# Mutational analysis of a minibinder against a Chloroflexota pyridoxamine 5'-phosphate oxidase domain protein

The surface covered by the binder comprises a tyrosine-bearing loop, a helix rich in basic residues and a nearby run of glycines. It belongs to the pyridoxamine 5'-phosphate oxidase putative domain-containing protein of a Chloroflexota bacterium.

Target sequence: MTDTVRPLPAAFLDALQGQEEVLVSSREPGRTGTVPVWFAVGPPGVVYLFVESYSKKAVRWRRDPWVRLHVRGGPTVEGLARVVEGEGLAAVAPLIVERWDMAGATTVEALHRMVDGGGRVVMRVEAAAPPG

Starting 86-residue minibinder: GLSFDELDADNKEIILIMIEVARKNAPDYANAPRTVKITRNPKEEGSYFSATKTELPNGDIVFEFTVEDGDDTITATITLDASSAQ

The two are predicted to dock like this:
């Protein structure tokens, strides 16, 4: 059993400091889409995203959790997008609220309502398990 | 407007998610929408995802969701029937 969330490389996390957005890629067979997305860095060294559940990237991640993160003018990493829910969501909710300046998500309670209503999802981008 | 059948697989799934979100946010209304109107428009600079909820005078509830799709946006207007409201 592996519950361990794998952190992203430290050099990549260092490159994210001072950035407001990161370029996020998601894919489907034969196509990759890339958009700038607001992010937060949080424990244990991963990127958190707060996106609409009906966005193209969120739909793609339901089928293929592959994600590429690219700091504009800087490094690139690949990882896996995982949904954050339950105790994990409660733990990171203050970080998300502090990072995002959005109407309706100015408090932890509002963020939970947005997620519970199904219109928004919190994703974490973590490192993939090492190949065998 | 567009028909559901004209949408590609990703956009069909997006519309179904929008319908499920509407149902979660109006649990006392009909499970099946009375109408689902779908439109596609060119994306404007600074586009945002949006969602609105409006109660009509007849008691029906209308959700409007907008999402980016490449250079376009897709908007779904989903009407839930008040006749099964409790």
């Amino acid at each position: 059993m592996t519950d361990t969330v794998r952190p992203l490389p430290a050099a990549f996390l260092d490159a994210l400091q001072g950035q407001e957005e990161v370029l996020v890629s998601s894919r489907e067979p034969g196509r990759t889409g890339t958009v700038p997305v607001w992010f937060a860095v949080g424990p244990p060294g991963v990127v958190y995203l707060f996106v609409e559940s009906y966005s193209k990237k969120a739909v793609r991640w339901r089928r293929d959790p592959w994600v590429r993160l690219h700091v504009r003018g800087g490094p690139t990493v690949e990882g896996l997008a995982r949904v954050v829910e339950g105790e994990g969501l409660a733990a990171v909710a203050p970080l998300i609220v502090e990072r995002w300046d959005m109407a309706g998500a100015t408090t932890v309670e509002a963020l939970h309502r947005m997620v519970d209503g199904g219109g928004r999802v919190v994703m974490r981008v973590e490192a993939a398990a090492p190949p065998g | 407007g567009l028909s559901f059948d004209e949408l590609d697989a990703d956009n069909k799934e997006i519309i179904l998610i929008m319908i499920e979100v509407a149902r979660k946010n109006a649990p006392d209304y009909a499970n099946a929408p009375r109408t689902v109107k779908i439109t596609r428009n060119p994306k404007e600079e600074g586009s945002y995802f949006s969602a609105t909820k409006t109660e009509l005078p007849n008691g029906d509830i209308v959700f409007e969701f907008t999402v980016e799709d490449g250079d376009d946006t897709i908007t779904a207007t989903i009407t839930l029937d008040a006749s099964s409201a409790q």

All structures here are predicted, and every statement about binding derives from scoring their interfaces, not from measurement.

Initially, the binder's first helix places Asp10, Asn11 and Glu13 against the basic helix, Ile14, Ile17 and Met18 against target Tyr54, and Val21, Lys24 and Asn25 along the glycines. From its third strand, Phe65 and Val67 also meet Tyr54, while Asp69 pairs with target Lys56. Each mutant is made from, and compared with, the parent sequence, meaning the best design so far.

## 1. A9E+N11T+E13N

The A9E+N11T+E13N mutant ranks worse than the starting design. Binder Thr11 lacks the hydrogen bond from Asn11 to target Lys56, and Asn13 still touches target Val59 but forfeits the salt bridges to Arg62 and Arg63. Position 9 makes no stable contact either way. Lost charge pairing is a plausible cause, although no mutation is tested alone.

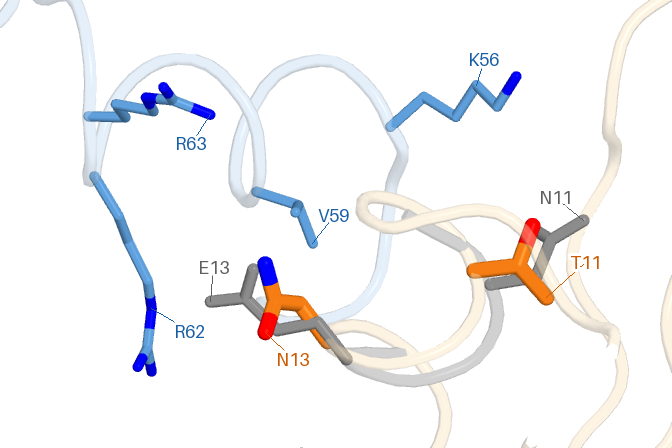
E13N and N11T beside target Lys56, Val59, Arg62 and Arg63, with old side chains gray, new ones orange and target residues blue. Throughout, dashed lines are the polar contacts of just the one model drawn; some don't hold up in repeat predictions, and the text doesn't count them.

## 2. A51L+F65Y+T66V

With A51L+F65Y+T66V, binding is predicted to be far weaker. In the parent sequence, Phe65 rests against target Tyr54, which binder Ala51 and Thr66 only graze. The mutant cannot be placed reliably, so the responsible change remains unidentified.

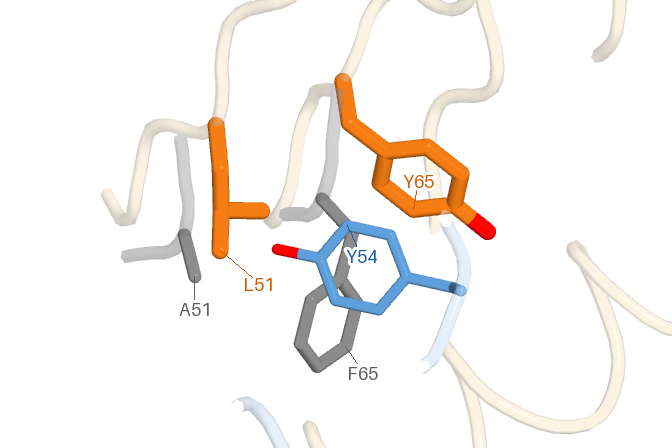
F65Y and A51L near target Tyr54.

## 3. V67R

V67R is far inferior by the score. Binder Val67 lies against target Tyr54, whereas the arginine mutant has no dependable binding mode. A long cation probably suits neither this packing site nor the nearby target Lys56.

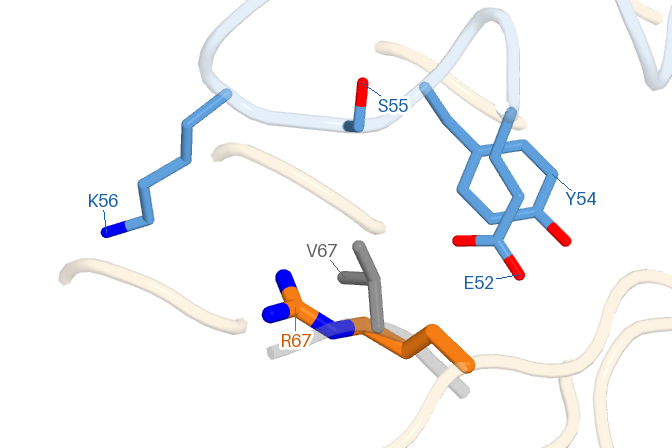
V67R with target Glu52, Tyr54, Ser55 and Lys56.

## 4. I17N

The I17N mutant ranks far worse. Binder Ile17 contacts target Ser53, Tyr54 and Arg62, and its replacement leaves the docking uncertain. Asparagine may offer too little nonpolar surface to the tyrosine ring.

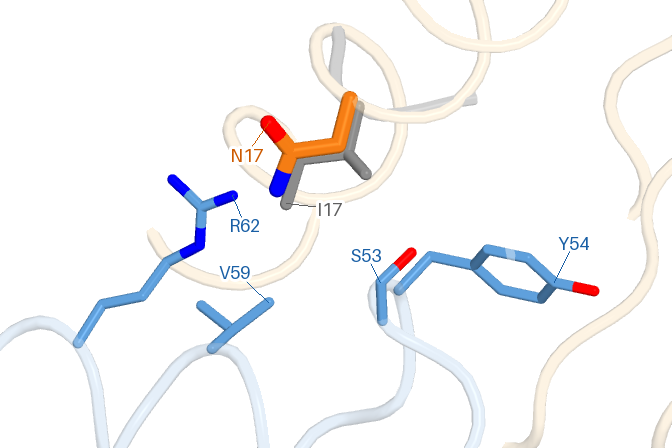
I17N superimposed on the parent pose, with target Ser53, Tyr54, Val59 and Arg62.

## 5. N11F+I14V+I17V

N11F+I14V+I17V is predicted to bind more tightly and becomes the parent sequence. Binder Phe11 packs against target Lys56 in place of a hydrogen bond, Val14 keeps the isoleucine's partners, and Val17 retains target Ser53 and Tyr54 but releases Arg62.

Salt bridges also rearrange: binder Asp8 reaches target Lys56, and binder Glu20 replaces Glu13 at target Arg62. The smaller side chains may let the helix settle differently, but no single mutation can be credited.

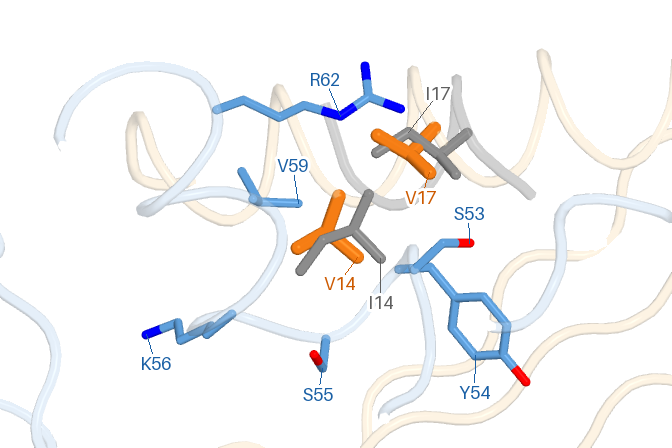
I17V and I14V facing target Ser53, Tyr54, Lys56, Val59 and Arg62.

## 6. V17T

With V17T the modelled interface improves, and the mutation is carried forward. Binder Thr17 preserves the packing against target Ser53 and Tyr54 and adds a hydrogen bond to Arg62, which loses its salt bridge to binder Glu20. Threonine probably benefits from combining valine's compact, branched shape with a hydroxyl group.

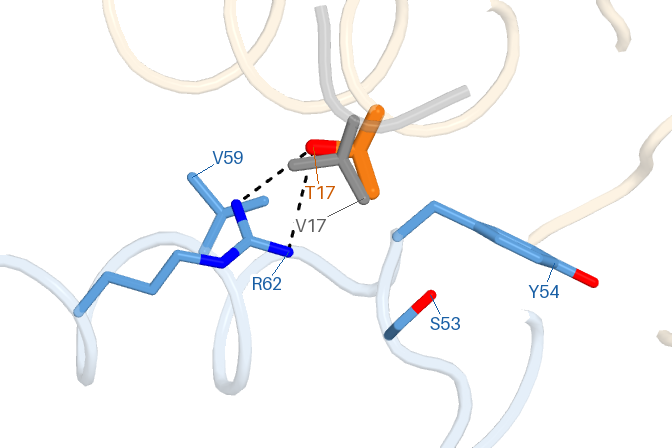
V17T with target Ser53, Tyr54, Val59 and Arg62.

## 7. V21I

V21I is predicted to bind more weakly. Binder Val21 covers target Gly118 and Gly119, whereas isoleucine touches Gly118 and Tyr54, and binder Thr17 loses contact with target Ser53. Glycines allow a close approach to the backbone, which the extra carbon may disturb.

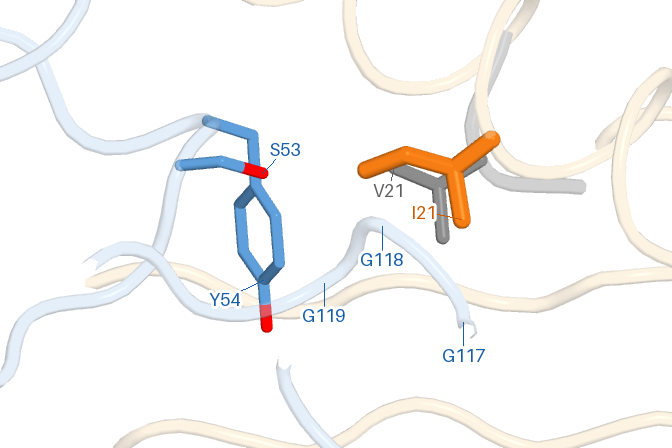
V21I beside target Ser53, Tyr54 and Gly117 to Gly119.

## 8. E13Y+V21T+D69W

The combination E13Y+V21T+D69W ranks far worse, and no credible complex emerges. It removes the binder carboxylates paired with target Lys56, Arg62 and Arg63, and makes the side chain facing the glycines more polar. Any of these changes could contribute.

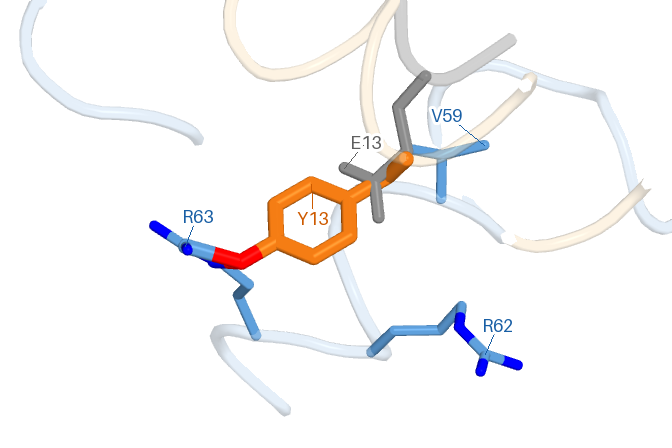
E13Y with target Val59, Arg62 and Arg63.

## 9. D69F

D69F makes the modelled interface deteriorate sharply. The binder's salt bridge from position 69 to target Lys56 gives way to simple packing, and binder Phe11 and Val14 lose touch with that lysine. Binder Lys24 also loses its hydrogen bond to the target Asp116 backbone. An aromatic ring appears to be a poor substitute for this charge pair.

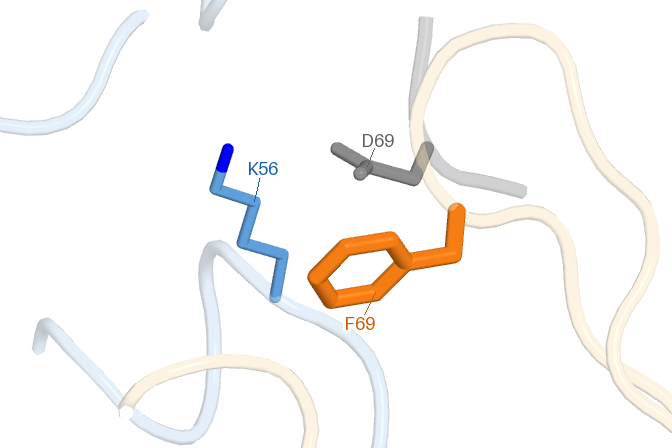
D69F next to target Lys56.

## 10. D10Y

Predicted binding is far weaker for D10Y, which has no well-defined placement. Binder Asp10 forms salt bridges with target Arg60 and Arg63, despite lying near the like-charged target Glu28. Losing those pairings, or adding bulk, presumably outweighs any relief of repulsion.

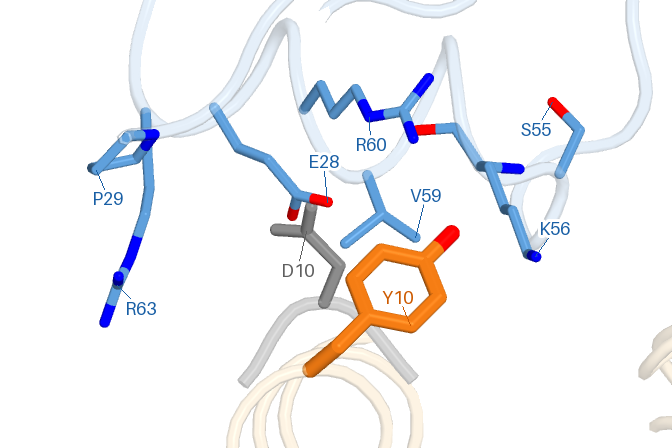
D10Y among target residues including Glu28, Lys56, Arg60 and Arg63.

## 11. E13P

By the score, E13P is inferior to the parent sequence. Binder Pro13 scarcely reaches target Val59 and cannot replace the glutamate's salt bridges to Arg62 and Arg63. Binder Asp10 also loses target Arg63, although binder Glu20 picks up Arg62. Lost charge is a likely cause, and proline may additionally strain the helix.

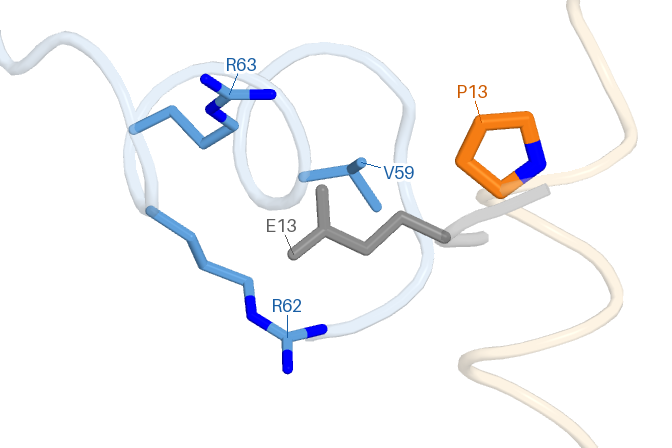
E13P opposite target Val59, Arg62 and Arg63.

## 12. E13Y+V14E+V67S

E13Y+V14E+V67S ranks far worse and yields no trustworthy arrangement. Besides removing the salt bridges of binder Glu13, it replaces valines adjoining target Tyr54 with charged or polar residues. Burying such groups is probably costly, but the effects cannot be separated.

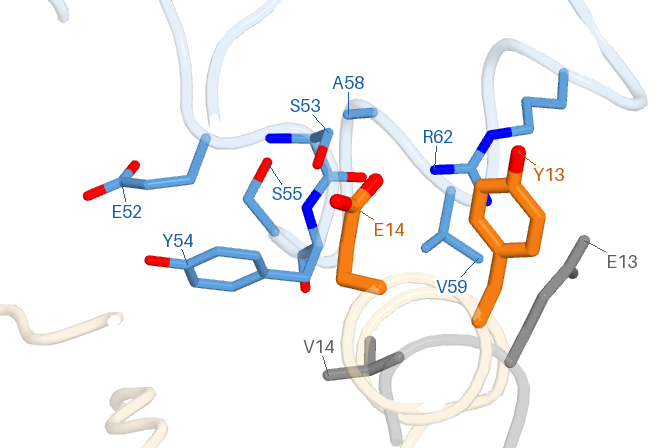
E13Y and V14E superimposed on the parent pose, with target residues including Tyr54, Val59 and Arg62.

## 13. V21N

V21N is predicted to bind far more weakly. Without binder Val21 against target Gly118 and Gly119, the binder's position is unresolved. Together with V21I, this suggests that the site favors a side chain both small and nonpolar.

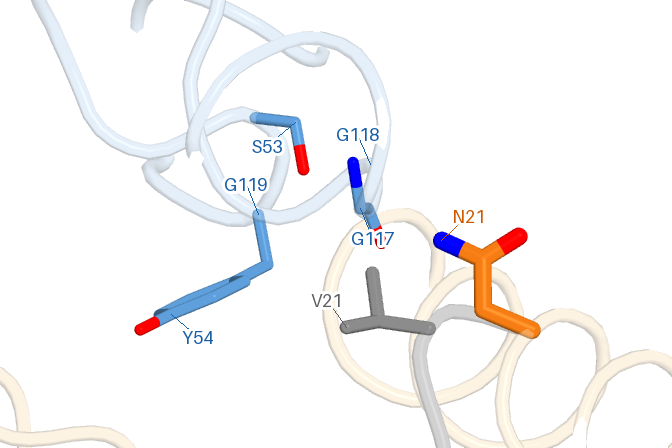
V21N superimposed on the parent pose, near target Tyr54 and Gly117 to Gly119.

## 14. T17I

T17I, which restores the original residue, ranks worse. Binder Ile17 still touches target Ser53 and Tyr54, but meets Arg62 without a hydrogen bond. New contacts from binder Phe49 to target Glu52 and Ser55 do not compensate, which supports a role for the threonine hydroxyl.

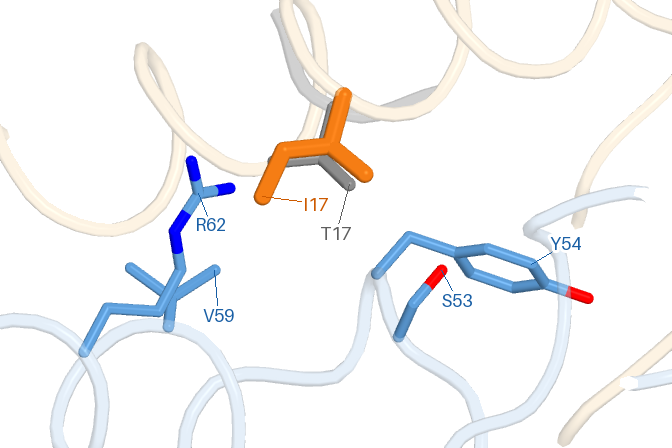
T17I with target Ser53, Tyr54, Val59 and Arg62.

## 15. T17M

Under T17M the modelled interface deteriorates. Binder Met17 packs against target Ser53, Tyr54 and Arg62, again without the hydrogen bond. Since polar asparagine also fared badly, the preference seems to be for threonine's shape and hydroxyl together.

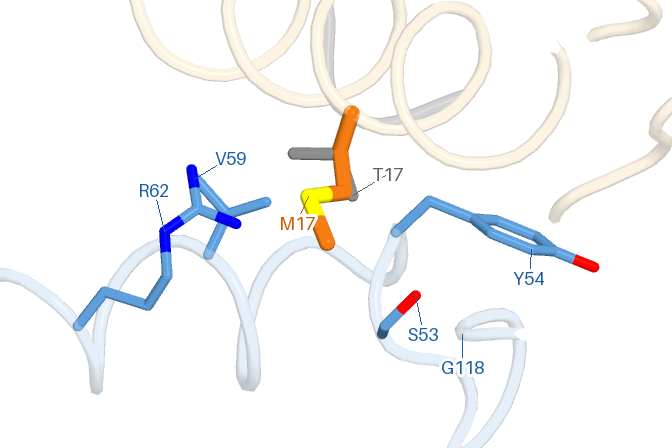
T17M beside target Ser53, Tyr54, Val59, Arg62 and Gly118.

## 16. V67I

V67I is inferior by the score. Binder Val67 touches target Tyr54 and Ser55 in the parent sequence, whereas isoleucine keeps only Tyr54. The larger side chain may fit this loop less closely.

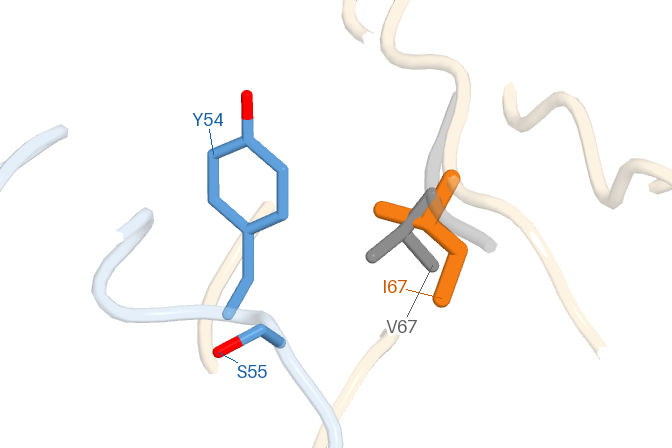
V67I against target Tyr54 and Ser55.

## 17. M18I

For M18I, weaker binding is predicted. Either binder residue lies against target Tyr54, so the contacts do not explain the difference. Flexible methionine may simply adapt better to the ring.

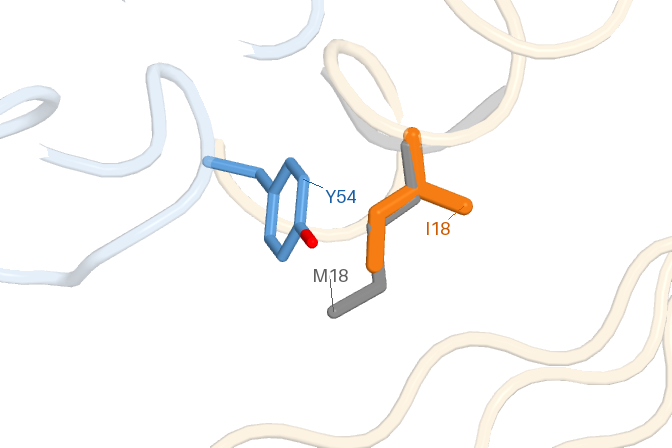
M18I alongside target Tyr54.

## 18. F11D

F11D ranks better and joins the parent sequence. Binder Asp11 forms a salt bridge with target Lys56, where phenylalanine offered only packing, and binder Phe49 regains contact with target Glu52. The added charge pairing probably outweighs the new proximity of binder Arg40 to the same lysine.

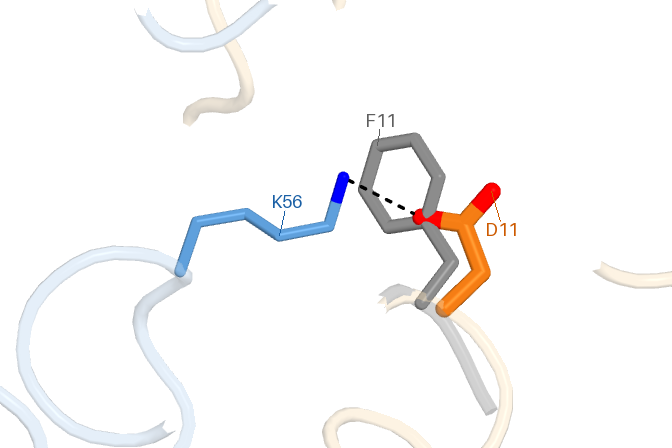
F11D next to target Lys56.

## 19. F65W

F65W is predicted to bind far more weakly. Binder Trp65 keeps the contact with target Tyr54 and adds a hydrogen bond to it, but binder Val67 loses target Ser55. The larger ring may disturb neighboring packing, and an extra hydrogen bond evidently does not guarantee a better rank.

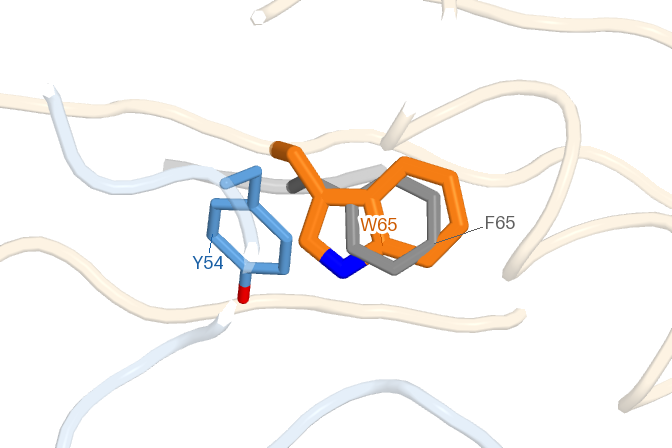
F65W beside target Tyr54.

## The resulting design and the target's preferences

The best design is mutant 18, which carries N11D+I14V+I17T relative to the start. It ranks far better than the starting design, and its interface is predicted with confidence.

Final sequence: GLSFDELDADDKEVILTMIEVARKNAPDYANAPRTVKITRNPKEEGSYFSATKTELPNGDIVFEFTVEDGDDTITATITLDASSAQ

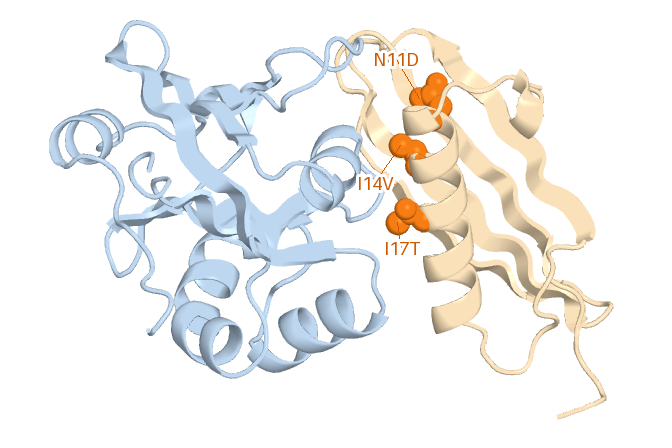
The final complex, with the target pale blue, the binder pale orange and side chains differing from the start as orange spheres.

Against the target's basic helix, the predictions favor acidic binder residues: Asp10 for target Arg60 and Arg63, Glu13 for target Arg62, and Asp11 and Asp69 for target Lys56. Around target Tyr54 they favor closely fitted nonpolar side chains, supplied by binder Val14, Met18, Phe65 and Val67. Binder position 17 links these regions, and threonine, which packs against the tyrosine while hydrogen bonding to target Arg62, ranks best among the residues tried.

At the glycine loop, the predictions favor a compact valine at binder position 21, while binder Lys24 and Asn25, neither of them mutated, hydrogen bond to the target backbone. They disfavor removing the binder's interface carboxylates, enlarging positions 17, 21, 65 or 67, and introducing amides or charges where the binder packs against the tyrosine and glycines.